Reading a nanobody interface with dihydrofolate reductase

The starting design is a 125-residue nanobody that rests its CDR2 and CDR3 loops against the target, a gammaproteobacterial dihydrofolate reductase. All structures and outcomes here are computed, and none has been confirmed by experiment.

Target: MYALIVAMTPTRVIGLRGGMPWHLPADLAWFRQNTLGKPVVMGRRTWESLGRALPGRRNIVVSRSRGFQAPGAEVVSSPEAVEALSGAAPEVMIIGGAQLYDCFLPLAQRIYLTLVHAQLQGDTRFPDTLDDRLWQERRRLEREADAKNPYPCTFLVLERRQV

Starting binder: EVQLLESGGGLVQPGGSLRLSCAASGRSISEFSMGWFRQAPGKGREFVATINASDDFTYYGDSVKGRFTISRDNSKNTAYLQMNSLRAEDTAVYYCAADKYRFDVSVEPSDYSYWGQGTQVTVSS

Backbone model:
Amino acid sequence: MYALIVAMTPTRVIGLRGGMPWHLPADLAWFRQNTLGKPVVMGRRTWESLGRALPGRRNIVVSRSRGFQAPGAEVVSSPEAVEALSGAAPEVMIIGGAQLYDCFLPLAQRIYLTLVHAQLQGDTRFPDTLDDRLWQERRRLEREADAKNPYPCTFLVLERRQV
Amino acid sequence: EVQLLESGGGLVQPGGSLRLSCAASGRSISEFSMGWFRQAPGKGREFVATINASDDFTYYGDSVKGRFTISRDNSKNTAYLQMNSLRAEDTAVYYCAADKYRFDVSVEPSDYSYWGQGTQVTVSS
């Protein structure tokens, strides 16, 4: 099954100039905890933002660019090709960016969501409002700001409602 | 610039234990992910363990998982590798390394910018 993992502000900001407009070690730990041991699927811009393959996870990069090389990752030319590489895995993690979220959101059964409680400028937004008529909250963790984490966060696990 | 100096190597019997230390100077180790690598004669440097700068998450190479523990003490500016249940195949020069990457763990020698000179560990009966 597909799952999305994403951090966003209340206005759904997920990026600024190819990166995130925050540094939140607690969110990085949540990300690692929920992706480790699973296939991770990303676009080229997300791959470039990471700078390295994520250890302990099968890295899959979706890019139509000819000659694109991603050391430590497997490159596929389309979102459709992801199924052939990862179809045996119980959960395949879509880690961004916005175009990949948009492509995989209709197929996803679960979302690992971090709400970053901040008013921050960004140029990239999550493509959907995540209507609670479609998504059921299964887990919620609140975390206050601290010396290393300048913004409070809410960590959520959302599951697609059966209709 | 940070300088790294390993100590605590030596000769130990199979099944024994050693604790390696990596003393840092020039800069605080809190700025870095700290790693341990090892090199047996005629081989490349093998990843042993890392402790992440951001949240102290630890990650281990498969050959040492469950037997070795990486840690650090920022107040002493020192990283450690506790090696238990040592085996002959653990015989190598052990290197401490430091890397400024903060997003996730670093497991390749090329990820690390600063290196110690190494300390010899020999496991033999």
């Amino acid at each position: 099954m597909y799952a999305l993992i994403v951090a966003m502000t209340p206005t759904r900001v997920i990026g600024l100039r190819g990166g995130m407009p925050w540094h939140l070690p607690a969110d990085l730990a949540w990300f690692r905890q929920n992706t480790l041991g699973k296939p991770v699927v990303m676009g080229r811009r997300t791959w470039e933002s990471l700078g390295r393959a994520l250890p302990g996870r099968r890295n899959i990069v979706v890019s139509r660019s000819r000659g694109f090389q991603a050391p430590g990752a497997e490159v596929v030319s389309s979102p459709e090709a992801v199924e052939a590489l990862s179809g045996a895995a119980p959960e395949v993690m879509i880690i961004g960016g916005a175009q990949l979220y948009d492509c995989f959101l209709p197929l996803a059964q679960r979302i690992y969501l971090t709400l970053v409680h901040a008013q921050l400028q960004g140029d990239t937004r999550f493509p959907d409002t995540l209507d609670d008529r479609l998504w059921q909250e299964r887990r919620r963790l609140e975390r206050e700001a601290d010396a290393k984490n300048p913004y409070p966060c809410t960590f959520l696990v959302l599951e697609r409602r059966q209709v | 610039e940070v300088q790294l100096l390993e100590s605590g190597g030596g000769l130990v019997q199979p099944g024994g234990s050693l604790r390696l230390s990596c003393a840092a100077s020039g800069r605080s180790i809190s700025e870095f992910s700290m790693g341990w690598f090892r090199q047996a004669p005629g081989k490349g440097r093998e990843f042993v363990a890392t402790i992440n700068a951001s949240d102290d998450f630890t990650y281990y190479g498969d050959s040492v998982k469950g037997r070795f523990t990486i840690s650090r003490d920022n107040s002493k500016n020192t990283a450690y590798l506790q090696m238990n249940s040592l085996r002959a195949e653990d015989t190598a020069v052990y290197y401490c390394a430091a890397d400024k990457y903060r997003f996730d763990v670093s497991v390749e020698p090329s990820d690390y910018s600063y290196w110690g000179q190494g300390t010899q560990v020999t496991v033999s009966s």

Numbering runs sequentially along each chain, without an antibody scheme. The binder's acids meet target arginines: D55 pairs with R32, D104 with R57, and D99 and D111 with R52. Binder F103 nestles among the target's L28, F31, L50 and L54, while Y59, V105 and V107 gather around target P55. Mutations are always in the binder, and each design is built on and compared with the best so far, the working design.

We begin with F57→Y, where the phenylalanine lies against target R32. Should this count as a predicted gain of binding? Result: no, it is about neutral. Tyrosine keeps the contact, so the added hydroxyl seems to contribute little.

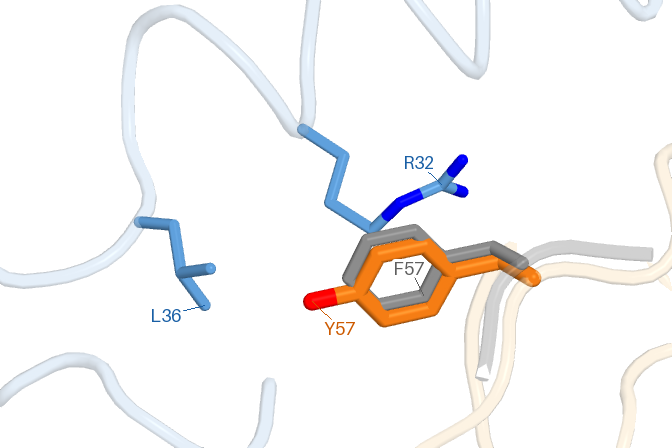
F57→Y beside target R32 and L36, with the old side chain gray, the new one orange and target residues blue. Only one of the repeated predictions is pictured each time, with dashes for its possible hydrogen bonds; only those that persist from model to model count as bonds in the text.

Next come Y59→N, Y101→W and V107→Q. Y59 and V107 touch target P55, Y59 hydrogen-bonds to the target's G56 backbone, and Y101 meets target L50 and R52. Does the predicted grip weaken or strengthen? Result: it weakens greatly, and no reliable pose emerges. Polar amides may suit the proline poorly, though the three mutations cannot be separated.

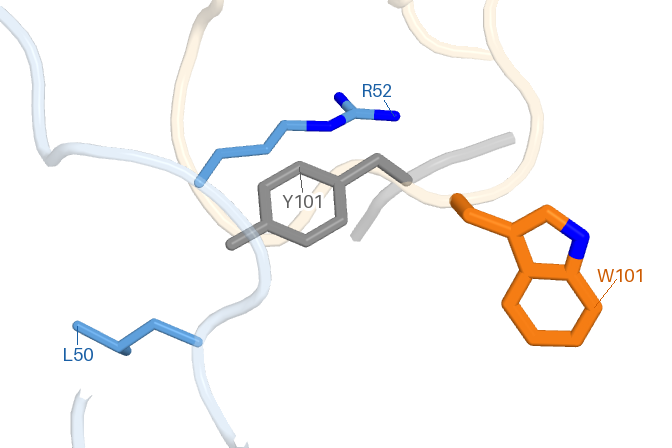
Y101→W near target L50 and R52, laid onto the earlier pose.

Consider S54→Y, at a CDR2 serine that only grazes target P25 and K148. Is modelled binding better or worse? Result: better, and this becomes the working design. The tyrosine covers target P25, A26 and A29 and hydrogen-bonds to R143. Its ring probably fills space over these small helical residues that serine left empty. Binder Y101 also gains contact with target K148.

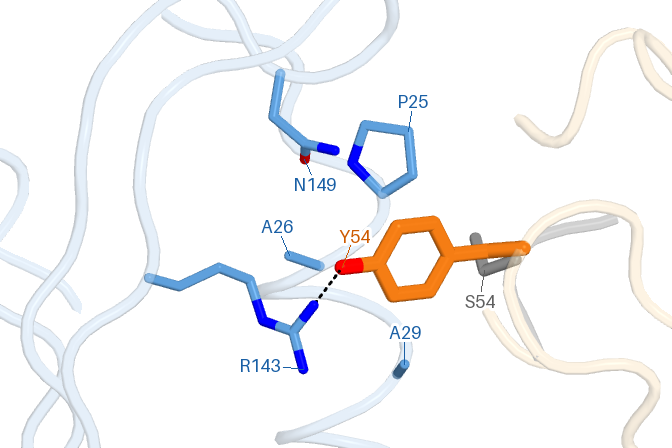
S54→Y with target P25, A26, A29, R143 and N149, the old binder laid onto the new pose.

Now combine F57→Y with Y101→W. Here F57 rests on target R32 and L36, and Y101 on P25 and K148. Is this a predicted gain? Result: no, a loss. Y57 keeps both partners, while W101 keeps only P25. Since F57→Y was neutral earlier, the bulkier tryptophan is the likelier cause.

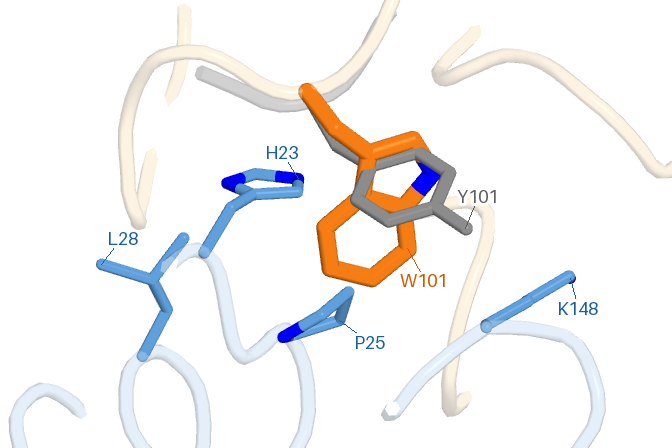
Y101→W among target H23, P25, L28 and K148.

Pair F57→Y instead with V107→L, where valine touches target P55. What happens to the computed grip? Result: it weakens sharply. Both new side chains keep their partners, but binder Y59 loses its bond to target G56 and V105 leaves target R32, while Y101 and D104 gain polar contacts. Leucine may crowd the proline patch, although the contacts do not explain so large a drop.

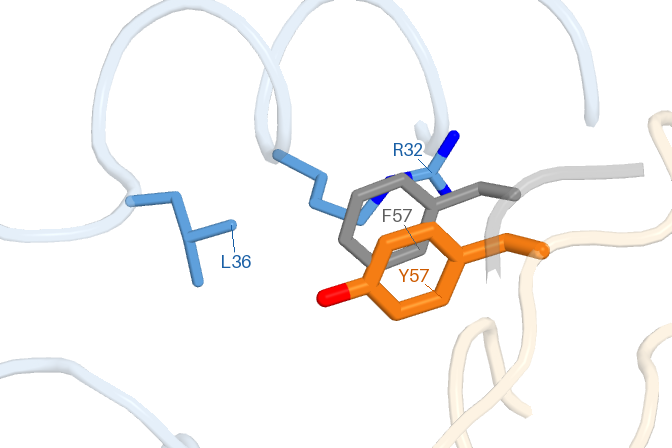
F57→Y beside target R32 and L36.

Take D55→Y, F57→V and Y101→R, replacing the salt bridge to target R32, the ring on R32 and L36, and the ring on P25 and K148. Better or worse in the model? Result: far worse, with a different pose. Y55 lands on target L115, R140, T154 and L156, V57 on P10 and H117, and R101 on D132. Removing two partners of R32 plausibly unseats the binder.

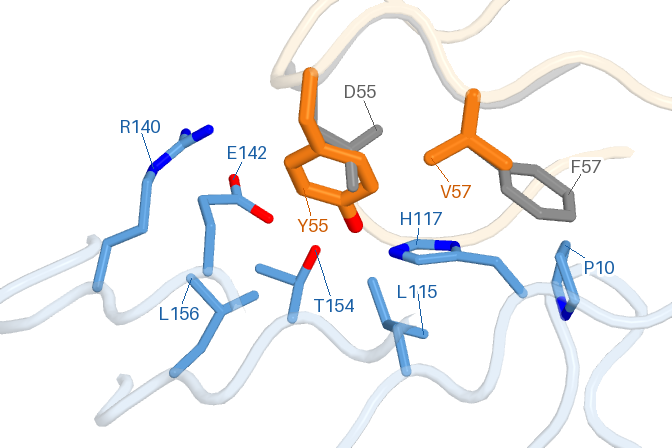
D55→Y and F57→V near target P10, L115, H117, R140, T154 and L156, the old binder laid onto the new pose.

What about Y59→M, K100→R and F103→V? Y59 holds target P55 and G56, K100 brushes H23, and F103 now lies on R52. Do they bring a predicted gain? Result: no, binding is about level. Methionine still covers P55 without the G56 bond, while R100 and V103 make little contact. Binder D104 trades its salt bridge with target R57 for one with R32. A nonpolar side chain may be enough at position 59.

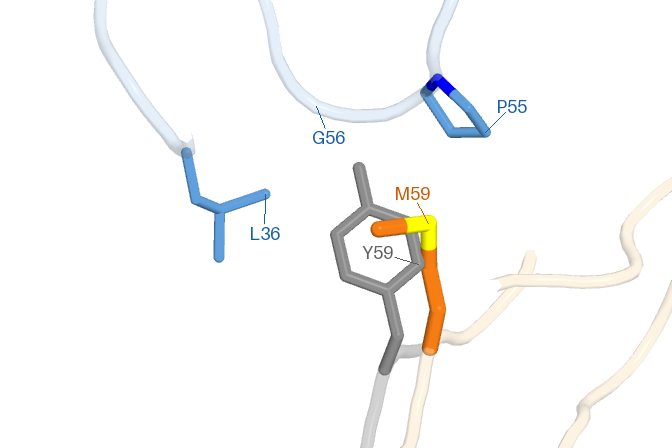
Y59→M with target L36, P55 and G56.

Try F57→E alone, replacing the ring on target R32 and L36 with an acid. Does the expected grip tighten or loosen? Result: it loosens greatly, leaving no dependable pose. Even beside an arginine, this position apparently needs a ring that can cover the leucine and the arginine's hydrocarbon stem.

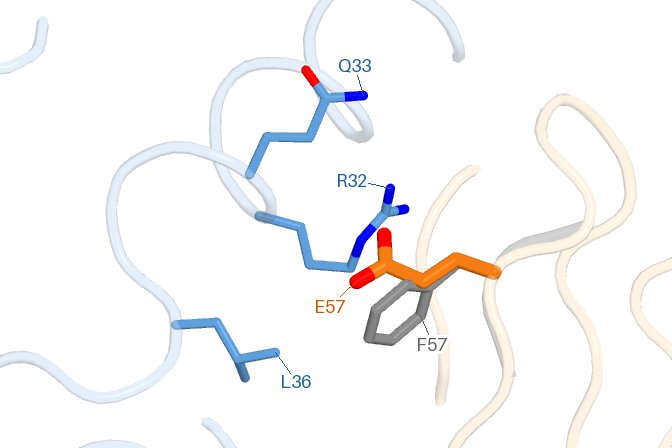
F57→E near target R32, Q33 and L36, laid onto the earlier pose.

Next are Y54→A, D104→H and D111→L. Y54 covers the target's P25 helix, D104 touches L28 and R32 and pairs with R57, and D111 pairs with R52. How does predicted binding compare? Result: far worse, and the binder cannot be placed with confidence. The ring and both acids go together, so any of them could be responsible.

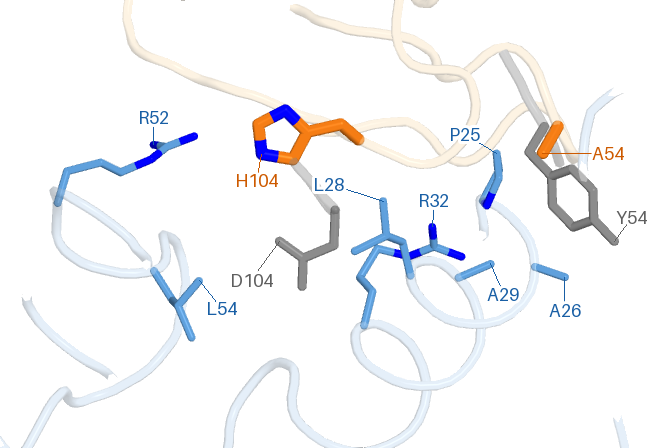
D104→H and Y54→A with target P25, A26, L28, A29, R32, R52 and L54, laid onto the earlier pose.

Consider Y54→L, Y101→H and D111→S. Both tyrosines touch target P25, with Y54 also bonding to R143, and D111 pairs with R52. Is there a computed gain? Result: no, a large loss, with no settled pose. Leucine cannot make the hydrogen bond and serine lacks the charge, which may both contribute.

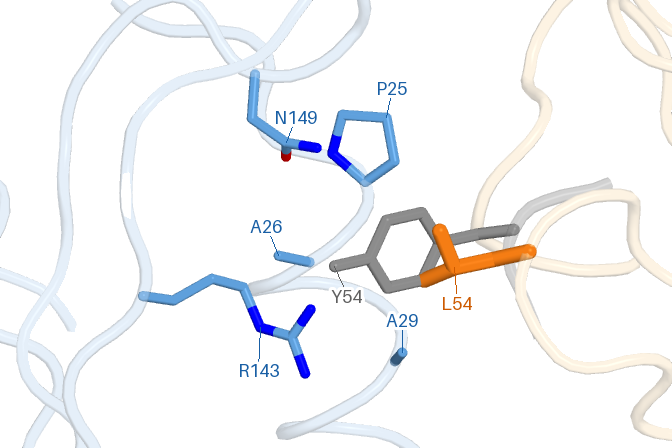
Y54→L near target P25, A26, A29, R143 and N149, laid onto the earlier pose.

Move to CDR1 with S30→D and E31→Q. S30 makes a backbone hydrogen bond to target K148, and E31 has no lasting contact. Weaker or stronger in the model? Result: essentially unchanged. D30 keeps the bond and Q31 stays free, so these side chains probably matter little. Binder Y101 exchanges target K148 for a backbone bond to H23.

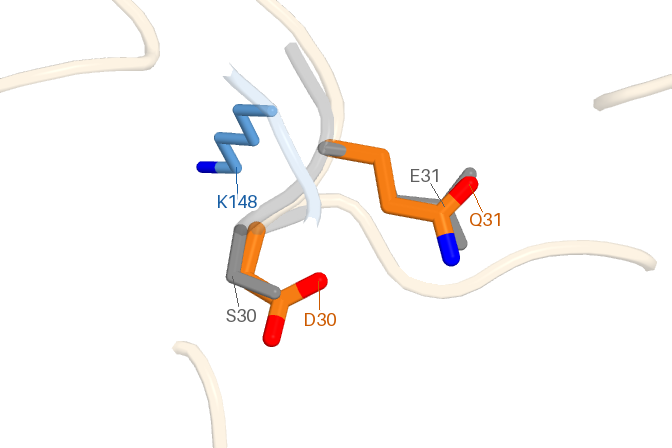
S30→D and E31→Q near target K148.

Now take Y59→Q, Y101→T and D104→N, whose original residues engage target P55 and G56, P25 and K148, and L28, R32 and R57, respectively. Better or worse by prediction? Result: much worse, without a credible pose. Asparagine keeps aspartate's shape but drops its charge, which could matter, though two rings vanish as well.

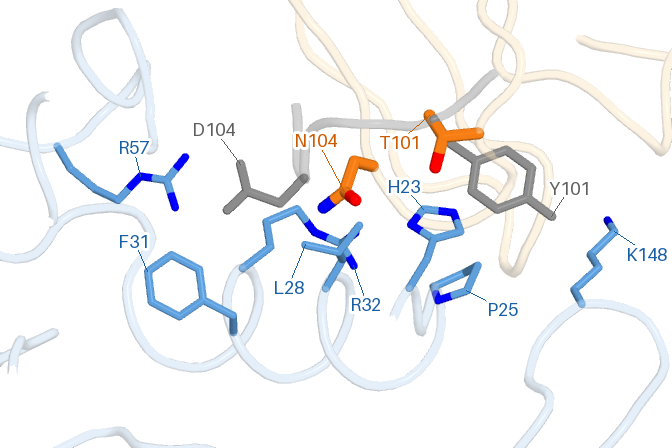
D104→N and Y101→T with target H23, P25, L28, F31, R32, R57 and K148, laid onto the earlier pose.

D104→A changes only the aspartate that touches target L28 and R32 and pairs with R57. Should we expect a gain? Result: no, predicted binding falls steeply and no pose is convincing. This isolates D104, and suggests that an acid within reach of two arginines anchors CDR3.

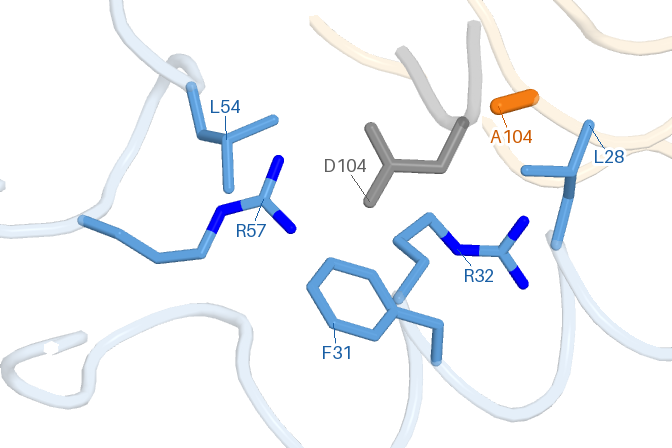
D104→A among target L28, F31, R32, L54 and R57, laid onto the earlier pose.

Next come K100→R, S106→G and D111→G. K100 skims target H23, S106 skims R52, and D111 forms a salt bridge with R52. How does the modelled grip respond? Result: it weakens. R100 remains marginal and neither glycine holds the target, though binder Y101 gains a bond to target K148 and E108 meets R52. The lost salt bridge or a floppier loop could explain it.

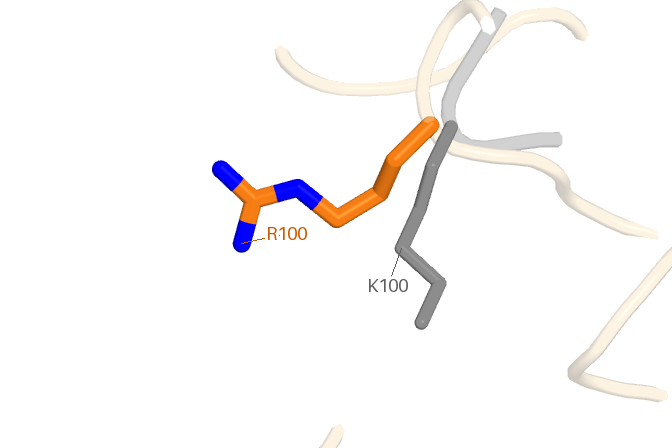
K100→R, with no target residue close enough to draw.

Try R102→E with F103→Y. R102 just reaches target L28, and F103 lies on R52. Is predicted binding better or worse? Result: better, and both mutations enter the working design. The new residues touch only lightly, E102 at target H23 and L28, Y103 at L28 and R52. Binder D104 gains a backbone bond to target R32 and E108 settles on R52, while Y101 leaves K148. Negative charge may suit this arginine-rich surface, but neither mutation is tested alone.

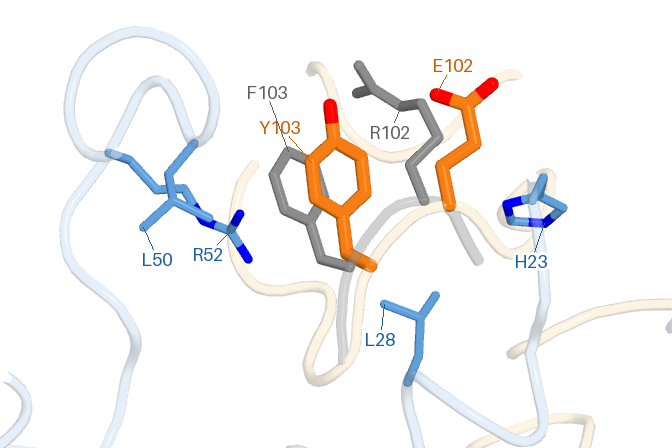
R102→E and F103→Y with target H23, L28, L50 and R52.

Consider N52→L, where the binder's asparagine hardly meets target R32. Is this a computed gain? Result: no, a loss. Leucine does pack against R32, but CDR2 contacts shift: Y54 swaps target R143 for K148 and N149, and Y59 swaps P55 and G56 for L36. The added contact seems to come at its neighbours' expense.

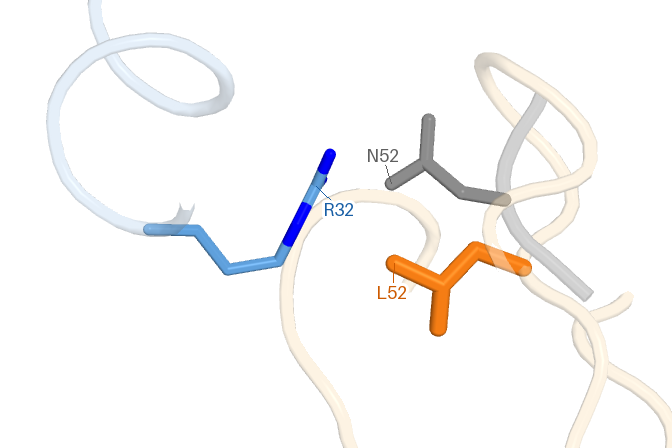
N52→L beside target R32.

Now combine S30→D, A53→W and E108→Y. Binder S30 and A53 each graze target K148, and E108 rests on R52. Does the predicted grip weaken or strengthen? Result: it strengthens, and all three join the working design. W53 covers target P25 and K148, and Y108 lies on R52 while bonding to the backbone of the target's A53. Binder Y54 adds target K148 and N149, and Y59 eases off P55. D30 makes no steady contact, so the two rings probably supply the gain.

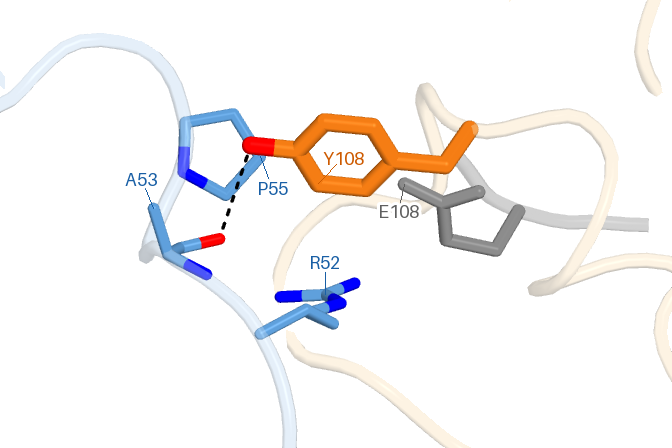
E108→Y with target R52, A53 and P55.

Take Y59→N alone, at a tyrosine that now only brushes target L36, P55 and G56. Better or worse in the model? Result: far worse, with no trustworthy pose. Such light contacts do not explain this. Since methionine was tolerated in an earlier combination, a large, mostly nonpolar side chain may help support the binder's shape here.

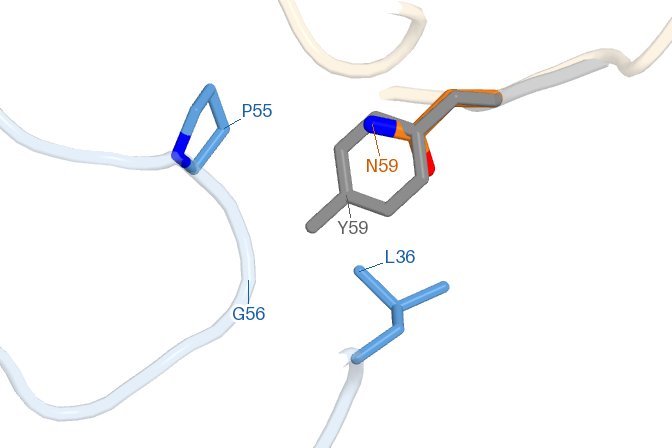
Y59→N near target L36, P55 and G56, laid onto the earlier pose.

The best design overall carries S30→D, A53→W, S54→Y, R102→E, F103→Y and E108→Y. It is predicted to bind far better than the start, with a confidently modelled interface.

Final binder: EVQLLESGGGLVQPGGSLRLSCAASGRSIDEFSMGWFRQAPGKGREFVATINWYDDFTYYGDSVKGRFTISRDNSKNTAYLQMNSLRAEDTAVYYCAADKYEYDVSVYPSDYSYWGQGTQVTVSS

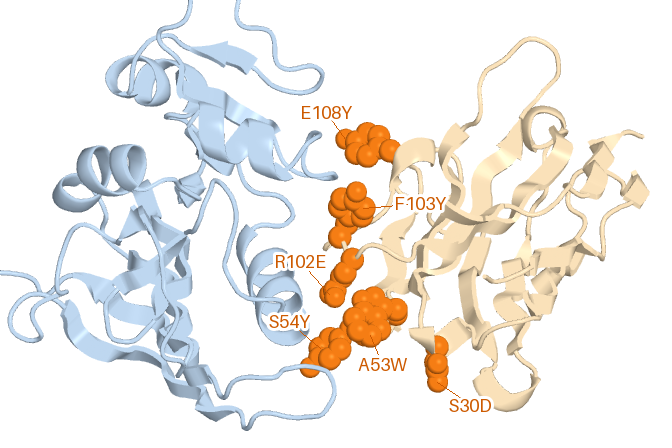
The final complex, target pale blue and binder pale orange, with side chains that differ from the start as orange spheres.

So what does this target want? The predictions favor acids facing its arginines: most clearly binder D104 at R57, and probably D55 at R32 and D111 at R52. They favor rings on its exposed surfaces, with Y54 over the P25 helix and bonded to R143, and F57 on R32 and L36. W53 on P25 and K148, Y108 on R52, and the E102 and Y103 pair are supported only in combination. Keep a large, mostly nonpolar residue at binder position 59 and the valines beside target P55. Avoid stripping the acid from 104, or placing glutamate at 57, asparagine at 59 or leucine at 52, and be wary of extra bulk at 101 and 107.